The starting design was an antibody Fv of 225 residues, directed at the antirestriction protein ArdR from Gammaproteobacteria, and it had no reliably placed position on that target. All structures and outcomes described here were computed at the binding interface, not measured.

Target sequence, possibly a single domain of the protein: MTNLSETLRTTARKWRNANQDHRGGVVLIWQGAVYGWKDSLRDASDESPGVYAVNETDHIFIAEGGDEYNGAKCWVAAVLEN

Starting design: VH: QVQLQQWGAGLLKPSETLSLTCGVYGESLDVYHWSWVRQPPGKRLEWIGEINYLGITNYHPSLKSRVTISLDMSKNQFSLNLTSVTAADTAVYFCARIDAPYEGAFDPWGQGTLVTVSS VL: DIQMTQSPSFVSASVGDRVTITCRASQGIKKHLAWYQQKPGKAPKLVIYAASNLLSGVPSRFSGSGSGTEFTLTISSLQPEDFATYYCQHVKPPSSFGQGTKLEIK

Backbone model:
């Protein structure tokens, strides 16, 4: 059984392998789907709370705080259960 | 460079299954996400659903019980099945690539297939 | 579900005019919005992604702005090839489109 963190990393790795002209930064994942990429972990308020970001070294962040209307307040390291 | 070409039966009777295929040329399926969208005559575009390259699907809630989107990696194709069709399913159906570098926008699109469900 | 509402539904304009089309989301969608141009009998074509980014190859007279719930597409000097129907789209699942704005020659 694959846990959420491994699913997110696998999803991001597949996208990066297919998009090698977009190195570095973070892959943005919402409801299991990659929808974007940013050149750095920035501008949390552009995203809904609960969006995941996965960097080039497989570290996972989550958009935390705020609301759907105002966007998230910050990126924090994701604490994921297996 | 990348082109999407669609095919499938365009005339159906009520209760039949709509089946459309989208062939992808100039790139591999395993690099992108794929969607089906329809446009009833004279009406707005309606998102049907999408499939990501892990095979995870998202469907419009109103169609979820009747729709299946699938990938065929060996043929470089993805498909739409919509069961139990009625006249309300008459529309032009489009396939599209979901381009993550464009932050989830759809580009390119297939040429469109008119599907008519007779009464 | 997030509903997208465009206004106006119809614009009659002349070549050279400045045209602004508005798209409103029923809930905040940040910048997860795309604009498409569609001509009769054709598939839509992407014009703007992430609310404000112009797709490569699209003329610079097109611009997009907005975030949250209010978005605009502007054509600064209308050309004959710009007469079409324009759609906004909330791109995250479940995705949805506005009802369209038909731009016609006056």
């Amino acid at each position: 059984m694959t846990n959420l963190s491994e699913t997110l990393r696998t999803t991001a790795r597949k996208w990066r392998n297919a998009n090698q002209d977009h190195r570095g930064g973070v892959v943005l994942i919402w409801q299991g789907a990659v929808y974007g990429w940013k050149d750095s972990l920035r501008d949390a308020s552009d995203e809904s709370p609960g969006v995941y970001a996965v960097n080039e070294t497989d570290h996972i962040f989550i958009a935390e705080g705020g609301d759907e209307y105002n966007g998230a307040k910050c990126w924090v390291a994701a604490v994921l259960e297996n | 460079q990348v082109q999407l070409q669609q095919w499938g039966a365009g005339l159906l009777k009520p209760s039949e299954t709509l089946s459309l295929t989208c062939g992808v040329y100039g790139e591999s399926l395993d690099v992108y996400h794929w969607s089906w969208v329809r446009q009833p005559p004279g009406k707005r575009l309606e998102w049907i659903g999408e499939i990501n390259y892990l095979g995870i699907t998202n469907y419009h809630p109103s169609l979820k019980s009747r729709v299946t989107i699938s990938l065929d990696m060996s043929k470089n194709q993805f498909s739409l099945n919509l069961t139990s069709v009625t006249a309300a399913d008459t529309a032009v159906y489009f396939c599209a690539r979901i381009d993550a570098p464009y932050e989830g926008a759809f580009d390119p699109w297939g040429q469109g297939t008119l599907v008519t469900v007779s009464s | 579900d997030i509903q997208m509402t465009q206004s106006p539904s119809f614009v009659s304009a002349s070549v050279g005019d400045r045209v602004t089309i508005t798209c409103r989301a029923s809930q905040g969608i940040k910048k997860h919005l795309a604009w498409y141009q569609q001509k009769p009998g054709k598939a839509p074509k992407l014009v703007i992604y992430a609310a404000s980014n112009l797709l490569s190859g699209v003329p610079s007279r097109f611009s997009g702005s907005g975030s949250g719930t209010e978005f605009t597409l502007t054509i600064s000097s209308l050309q004959p090839e710009d007469f079409a129907t324009y759609y906004c789209q909330h791109v995250k699942p479940p995705s949805s489109f506005g009802q369209g704005t038909k731009l016609e020659i006056k």

H: marks the binder's heavy chain and L: its light chain, each numbered sequentially; residues without a prefix belong to the target. Each candidate was built on the best design up to that point, called the reference, and compared with it.

With L:K92R in CDR-L3, predicted affinity improved over the starting design. The lysine's contacts were unknown, since that complex was too uncertain to read. The arginine lay at the edge of contact with target Y35 and E47. Its broad, positively charged guanidinium group plausibly suits an aromatic ring beside an acid, though such light contact only partly explained the gain. This candidate became the reference.

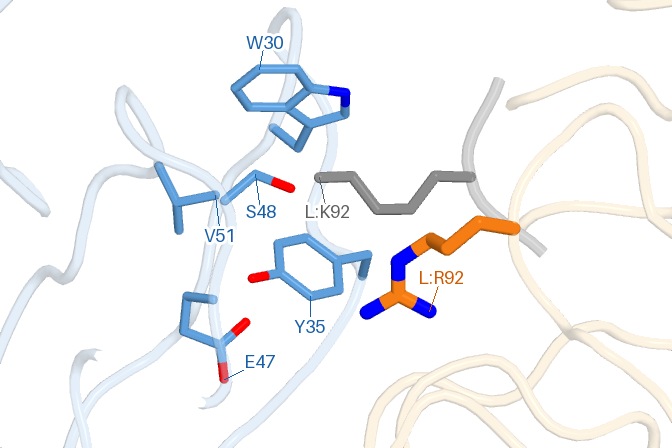
L:K92R near target Y35 and E47, with the old side chain in gray, the new one in orange and target residues in blue. The close-ups each come from a single predicted structure, whose polar contacts are dashed; the text counts only contacts that most of the models share.

The H:Y32E/H:I56A variant looked like neither a better nor a worse binder in the predictions. In CDR-H1, the tyrosine had hydrogen-bonded to target N19, whereas the glutamate only grazed W15 and N19. In CDR-H2, the alanine gave up the isoleucine's faint contact with Q31. Packing against A33 and G32 also fell away, while H:Y53 gained a hydrogen bond to the V34 backbone, which may have compensated. Neither mutation was kept.

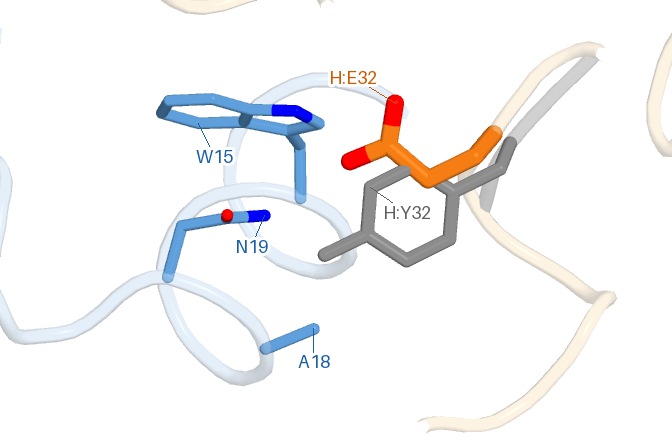
H:Y32E with target W15, A18 and N19.

The H:H33F substitution in CDR-H1 enhanced predicted affinity. The histidine had rested on target A33 and hydrogen-bonded to the V34 backbone; the phenylalanine lay against Q31 and A33. H:Y53 gained a hydrogen bond to the G32 backbone, and H:Y32 lost its bond to N19. A nonpolar ring apparently served better than a polar one on this stretch of loop and strand. The mutation was carried forward.

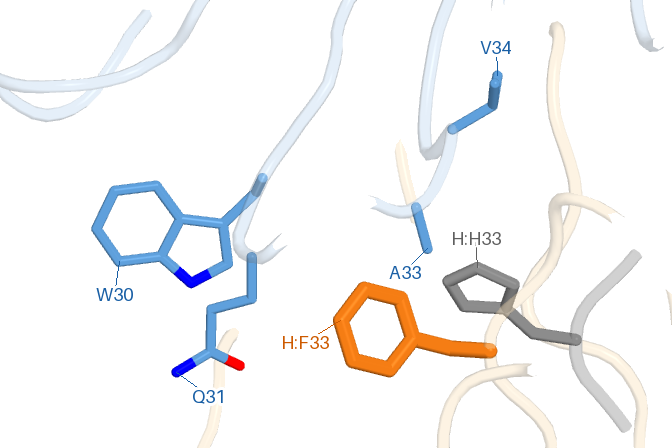
H:H33F with target W30, Q31, A33 and V34.

For modelled binding, L:P93R in CDR-L3 was beneficial. Neither proline nor arginine made lasting contact with the target, so the effect was probably indirect, perhaps through a less constrained loop. H:Y32 regained its bond to N19, H:F33 reached Y35, and H:A100 traded packing on Y35 for a backbone hydrogen bond with W37. L:K30 lost its packing on D46, and an unfavorable approach between the acids H:E103 and target E47 disappeared. This candidate became the reference.

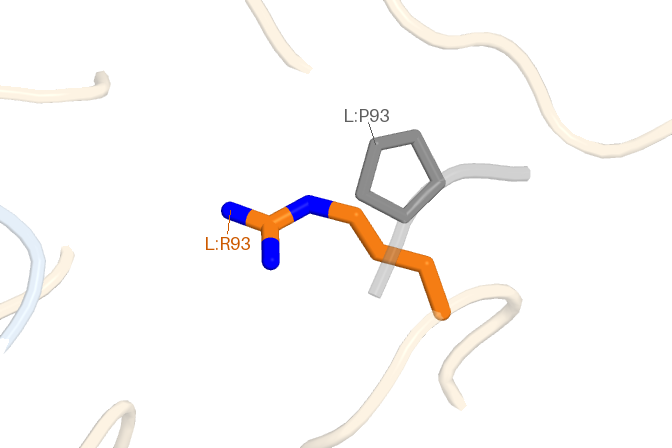
L:P93R, with no target residue near enough to be drawn.

With H:E103Q in CDR-H3, expected affinity stayed about level. The glutamate had skimmed target Y35, W37 and K38, and the glutamine skimmed only the aromatic pair, while H:F33 picked up V34. Charge seemed to matter little at this peripheral position, and the reference stood.

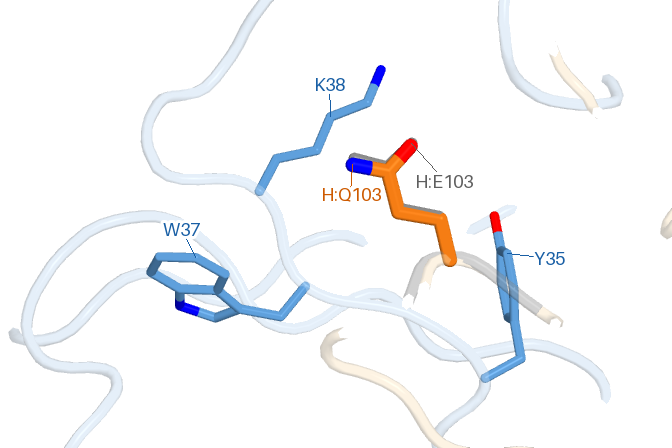
H:E103Q with target Y35, W37 and K38.

The H:N52E variant, altered in CDR-H2, was predicted to be a worse binder. Both side chains touched target A33, but only the asparagine hydrogen-bonded to the Q31 backbone. An amide can donate to a backbone carbonyl and a carboxylate cannot, which may explain the decline despite added contact between H:F33 and V34. The asparagine stayed.

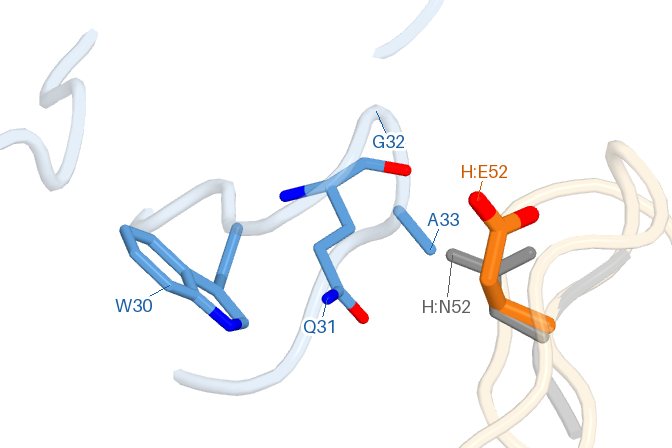
H:N52E with target W30, Q31, G32 and A33.

The paired CDR-H3 substitutions H:I98L/H:P101A enhanced computed affinity. The isoleucine had made no consistent contact, whereas the leucine settled against target Y35; the alanine met W15 and H22 just as the proline had. New packing joined H:F33 and H:A100 to V34, and H:N58 to W30. H:D30 lost its packing on K14, and L:R92 its hydrogen bond to the D46 backbone. Leucine's different branching or a more pliable loop could each have helped, and the pair did not separate them. Both entered the reference.

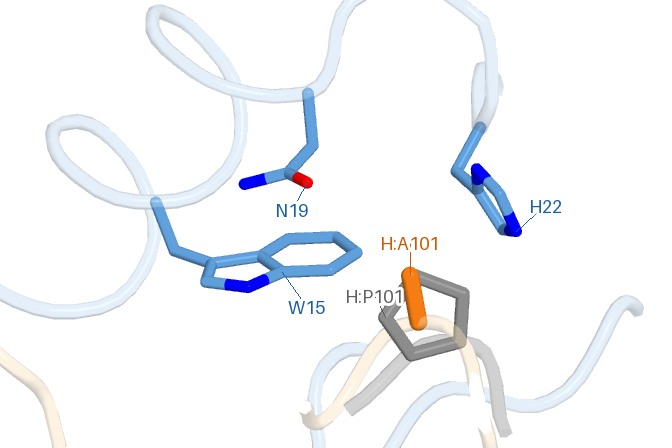
H:P101A with target W15, N19 and H22.

For predicted binding, H:L98G was strongly detrimental. Glycine had no side chain to replace the leucine against target Y35. The damage extended into CDR-H1, where H:V31 lost its packing on T11 and its backbone hydrogen bond with V34, and H:Y32 left W15. Hydrophobic bulk here probably supported the neighboring loop as well as touching the target. The leucine was retained.

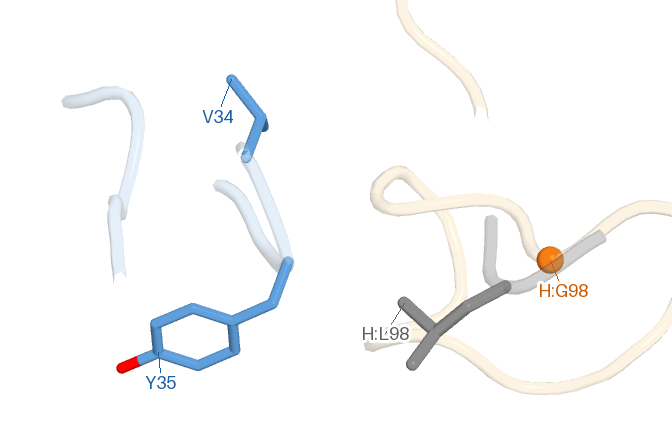
H:L98G with target V34 and Y35.

With L:K30V in CDR-L1, modelled affinity fell below that of the reference. The lysine had lain along target S45 and D46 and hydrogen-bonded to the backbones of S45 and Y69. The valine merely brushed D46. This acidic, polar patch appeared to call for a long side chain ending in a positively charged donor, and valine offered neither reach nor charge. The mutation was dropped.

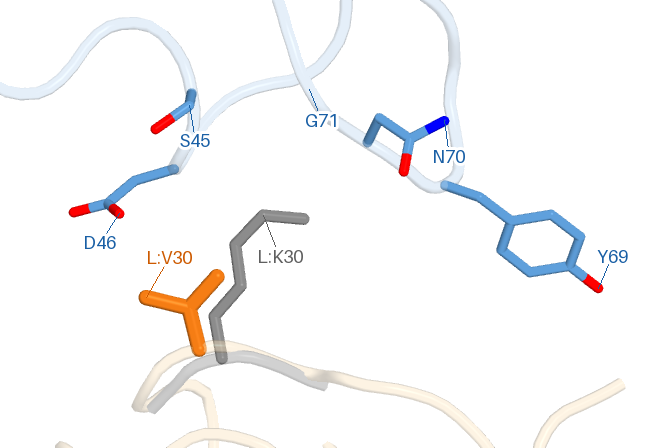
L:K30V with target S45, D46 and Y69.

The H:A100N variant looked like a far worse binder in the predictions. The CDR-H3 alanine had nestled among target W15, V34, Y35 and G36, between a helix and a strand. With asparagine, the complex could no longer be placed with confidence, so its contacts could not be read. The likely cause was too little room for the larger side chain. The reference was unchanged.

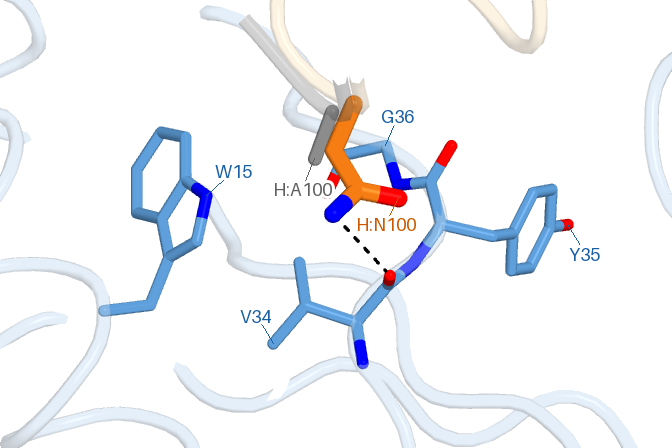
H:A100N with target W15, V34, Y35 and G36.

The L:R93H substitution was essentially neutral for predicted affinity. By this stage the arginine leaned on target W30, and the histidine did the same. Both have flat groups that can lie against an indole ring, so a full positive charge seemed unnecessary. The arginine remained.

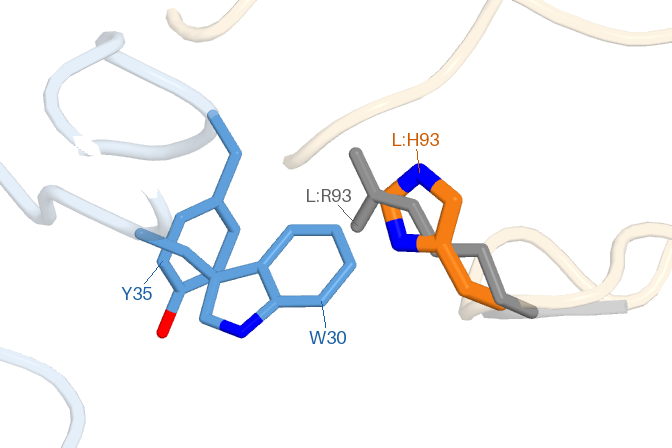
L:R93H with target W30 and Y35.

For computed binding, H:F33W made little difference. The phenylalanine had covered target W30, A33, V34 and Y35; the tryptophan kept that footprint except for exchanging V34 for Q31. H:N58 and L:R93 both lost touch with W30, suggesting that the larger ring took over surface its neighbors had already been using. The phenylalanine was kept.

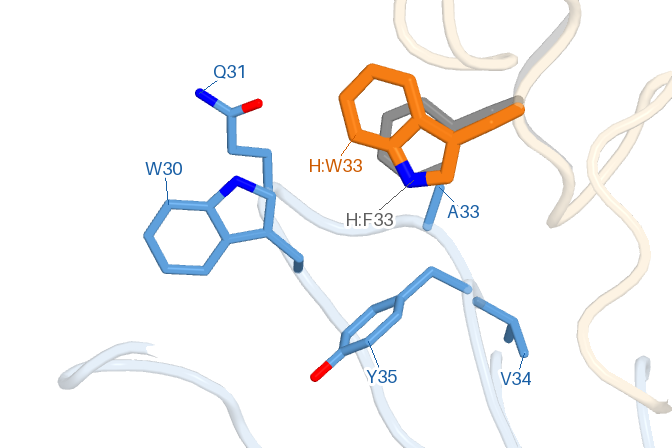
H:F33W with target W30, Q31, A33, V34 and Y35.

With H:L98D, expected affinity dropped sharply. The aspartate did not maintain the leucine's contact with target Y35. H:F33 also came off V34, and H:N58 and L:R93 came off W30. A short, charged side chain was presumably a poor fit beside the aromatic ring and, like glycine, failed to provide hydrophobic bulk. The mutation was not adopted.

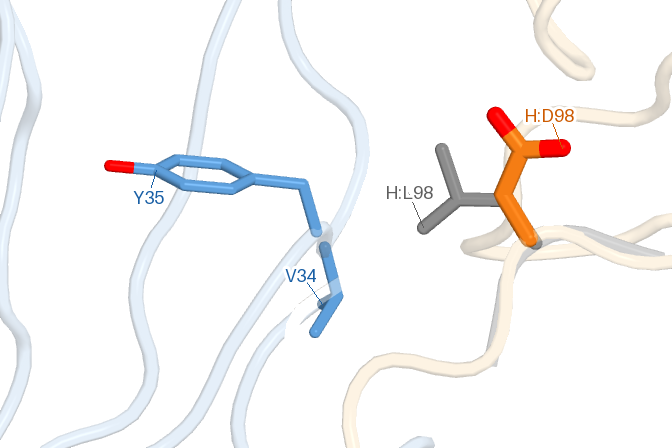
H:L98D with target V34 and Y35.

The H:A100M variant was modelled as a much worse binder. The alanine's close fit against target W15 and the V34–G36 strand gave way to a complex with no dependable arrangement. Since nonpolar methionine fared as badly as polar asparagine, size was the more probable obstacle. The alanine stayed.

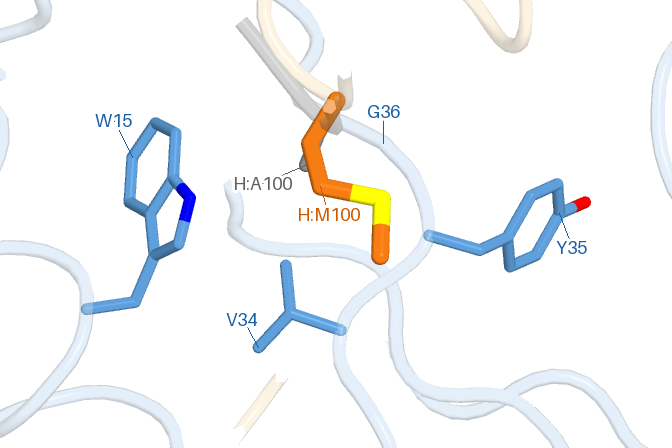
H:A100M with target W15, V34, Y35 and G36.

The H:V31F/L:R92K substitutions greatly reduced predicted affinity. In CDR-H1, the phenylalanine preserved the valine's packing on target T11 and K14 and its backbone hydrogen bond with V34, but lost W15. The lysine kept the arginine's salt bridge with E47 and added a hydrogen bond to the D46 backbone, but lost Y35. Elsewhere, H:Y53 gained packing on G32, H:F33 left V34, and L:H32 lost its bond to the D46 backbone. Each mutation thus surrendered an aromatic partner, and the loss could not be assigned to either alone, although arginine had already outperformed lysine in the starting design. Neither was kept.

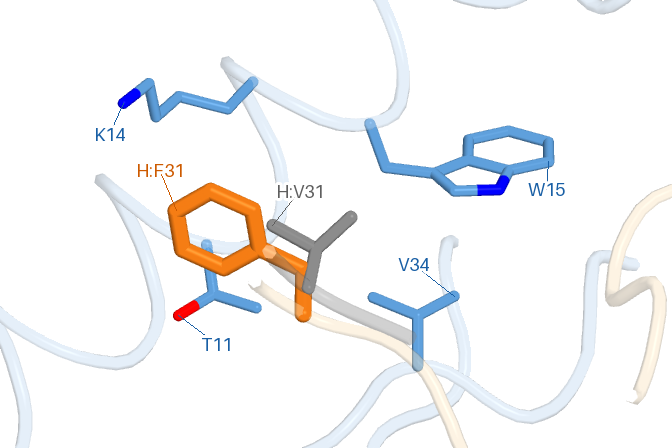
H:V31F with target T11, K14, W15 and V34.

For binding in the model, H:Y53L in CDR-H2 was highly detrimental. The tyrosine had hydrogen-bonded to target T11 and the G32 backbone while resting on A33; the leucine scarcely reached G32. Packing of H:V31 on W15, H:F33 on V34 and H:L54 on G32 was lost too. The tyrosine's ring and hydroxyl together seemed to tie the target's helix to its loop and strand, which leucine could not do. The reference held.

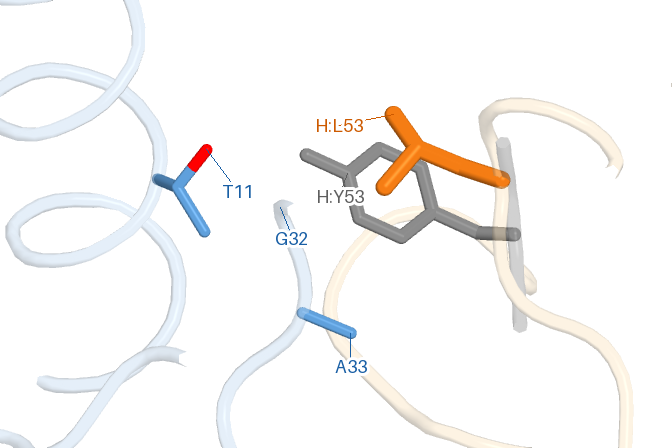
H:Y53L with target T11, G32 and A33.

The best design overall carried H:H33F/H:I98L/H:P101A/L:K92R/L:P93R. It had a confidently modelled interface and was predicted to bind far better than the starting design.

Final design: VH: QVQLQQWGAGLLKPSETLSLTCGVYGESLDVYFWSWVRQPPGKRLEWIGEINYLGITNYHPSLKSRVTISLDMSKNQFSLNLTSVTAADTAVYFCARLDAAYEGAFDPWGQGTLVTVSS VL: DIQMTQSPSFVSASVGDRVTITCRASQGIKKHLAWYQQKPGKAPKLVIYAASNLLSGVPSRFSGSGSGTEFTLTISSLQPEDFATYYCQHVRRPSSFGQGTKLEIK

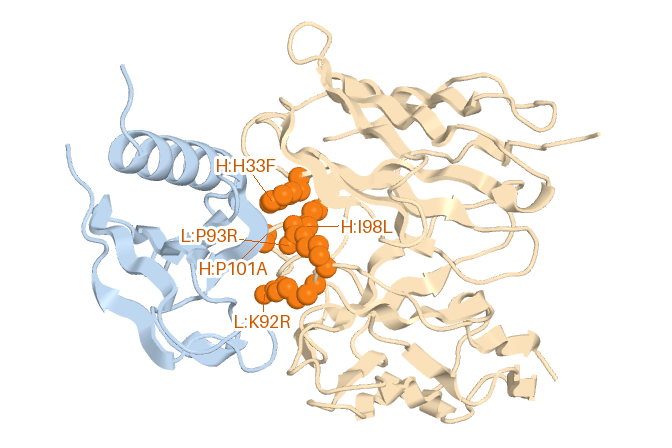
The whole final complex, with the target in pale blue, the binder in pale orange and the side chains that differ from the start as orange spheres.

Taken together, the predictions favored close, largely nonpolar packing over the target's W30–G36 segment and the helix bearing W15. The most sensitive positions were H:100, which needed a side chain as small as alanine; H:98, where leucine supplied hydrophobic bulk against Y35; and H:53, where tyrosine combined packing with hydrogen bonds to T11 and G32. H:33 favored phenylalanine, with tryptophan about as good, and H:52 favored asparagine's bond to the Q31 backbone. H:V31 paired its backbone with V34 and, like H:A101, packed against W15, though neither position was tested alone.

Around the acidic D46 and E47, the predictions favored long, basic light-chain residues: lysine at L:30, and arginine at L:92, where it met both E47 and Y35. There was latitude for glutamine at H:103 and histidine at L:93. The changes they argued against were enlarging H:100, placing glycine or aspartate at H:98, exchanging H:Y53 for leucine, putting an acid at H:52, shortening L:K30 to valine, and combining phenylalanine at H:31 with lysine at L:92.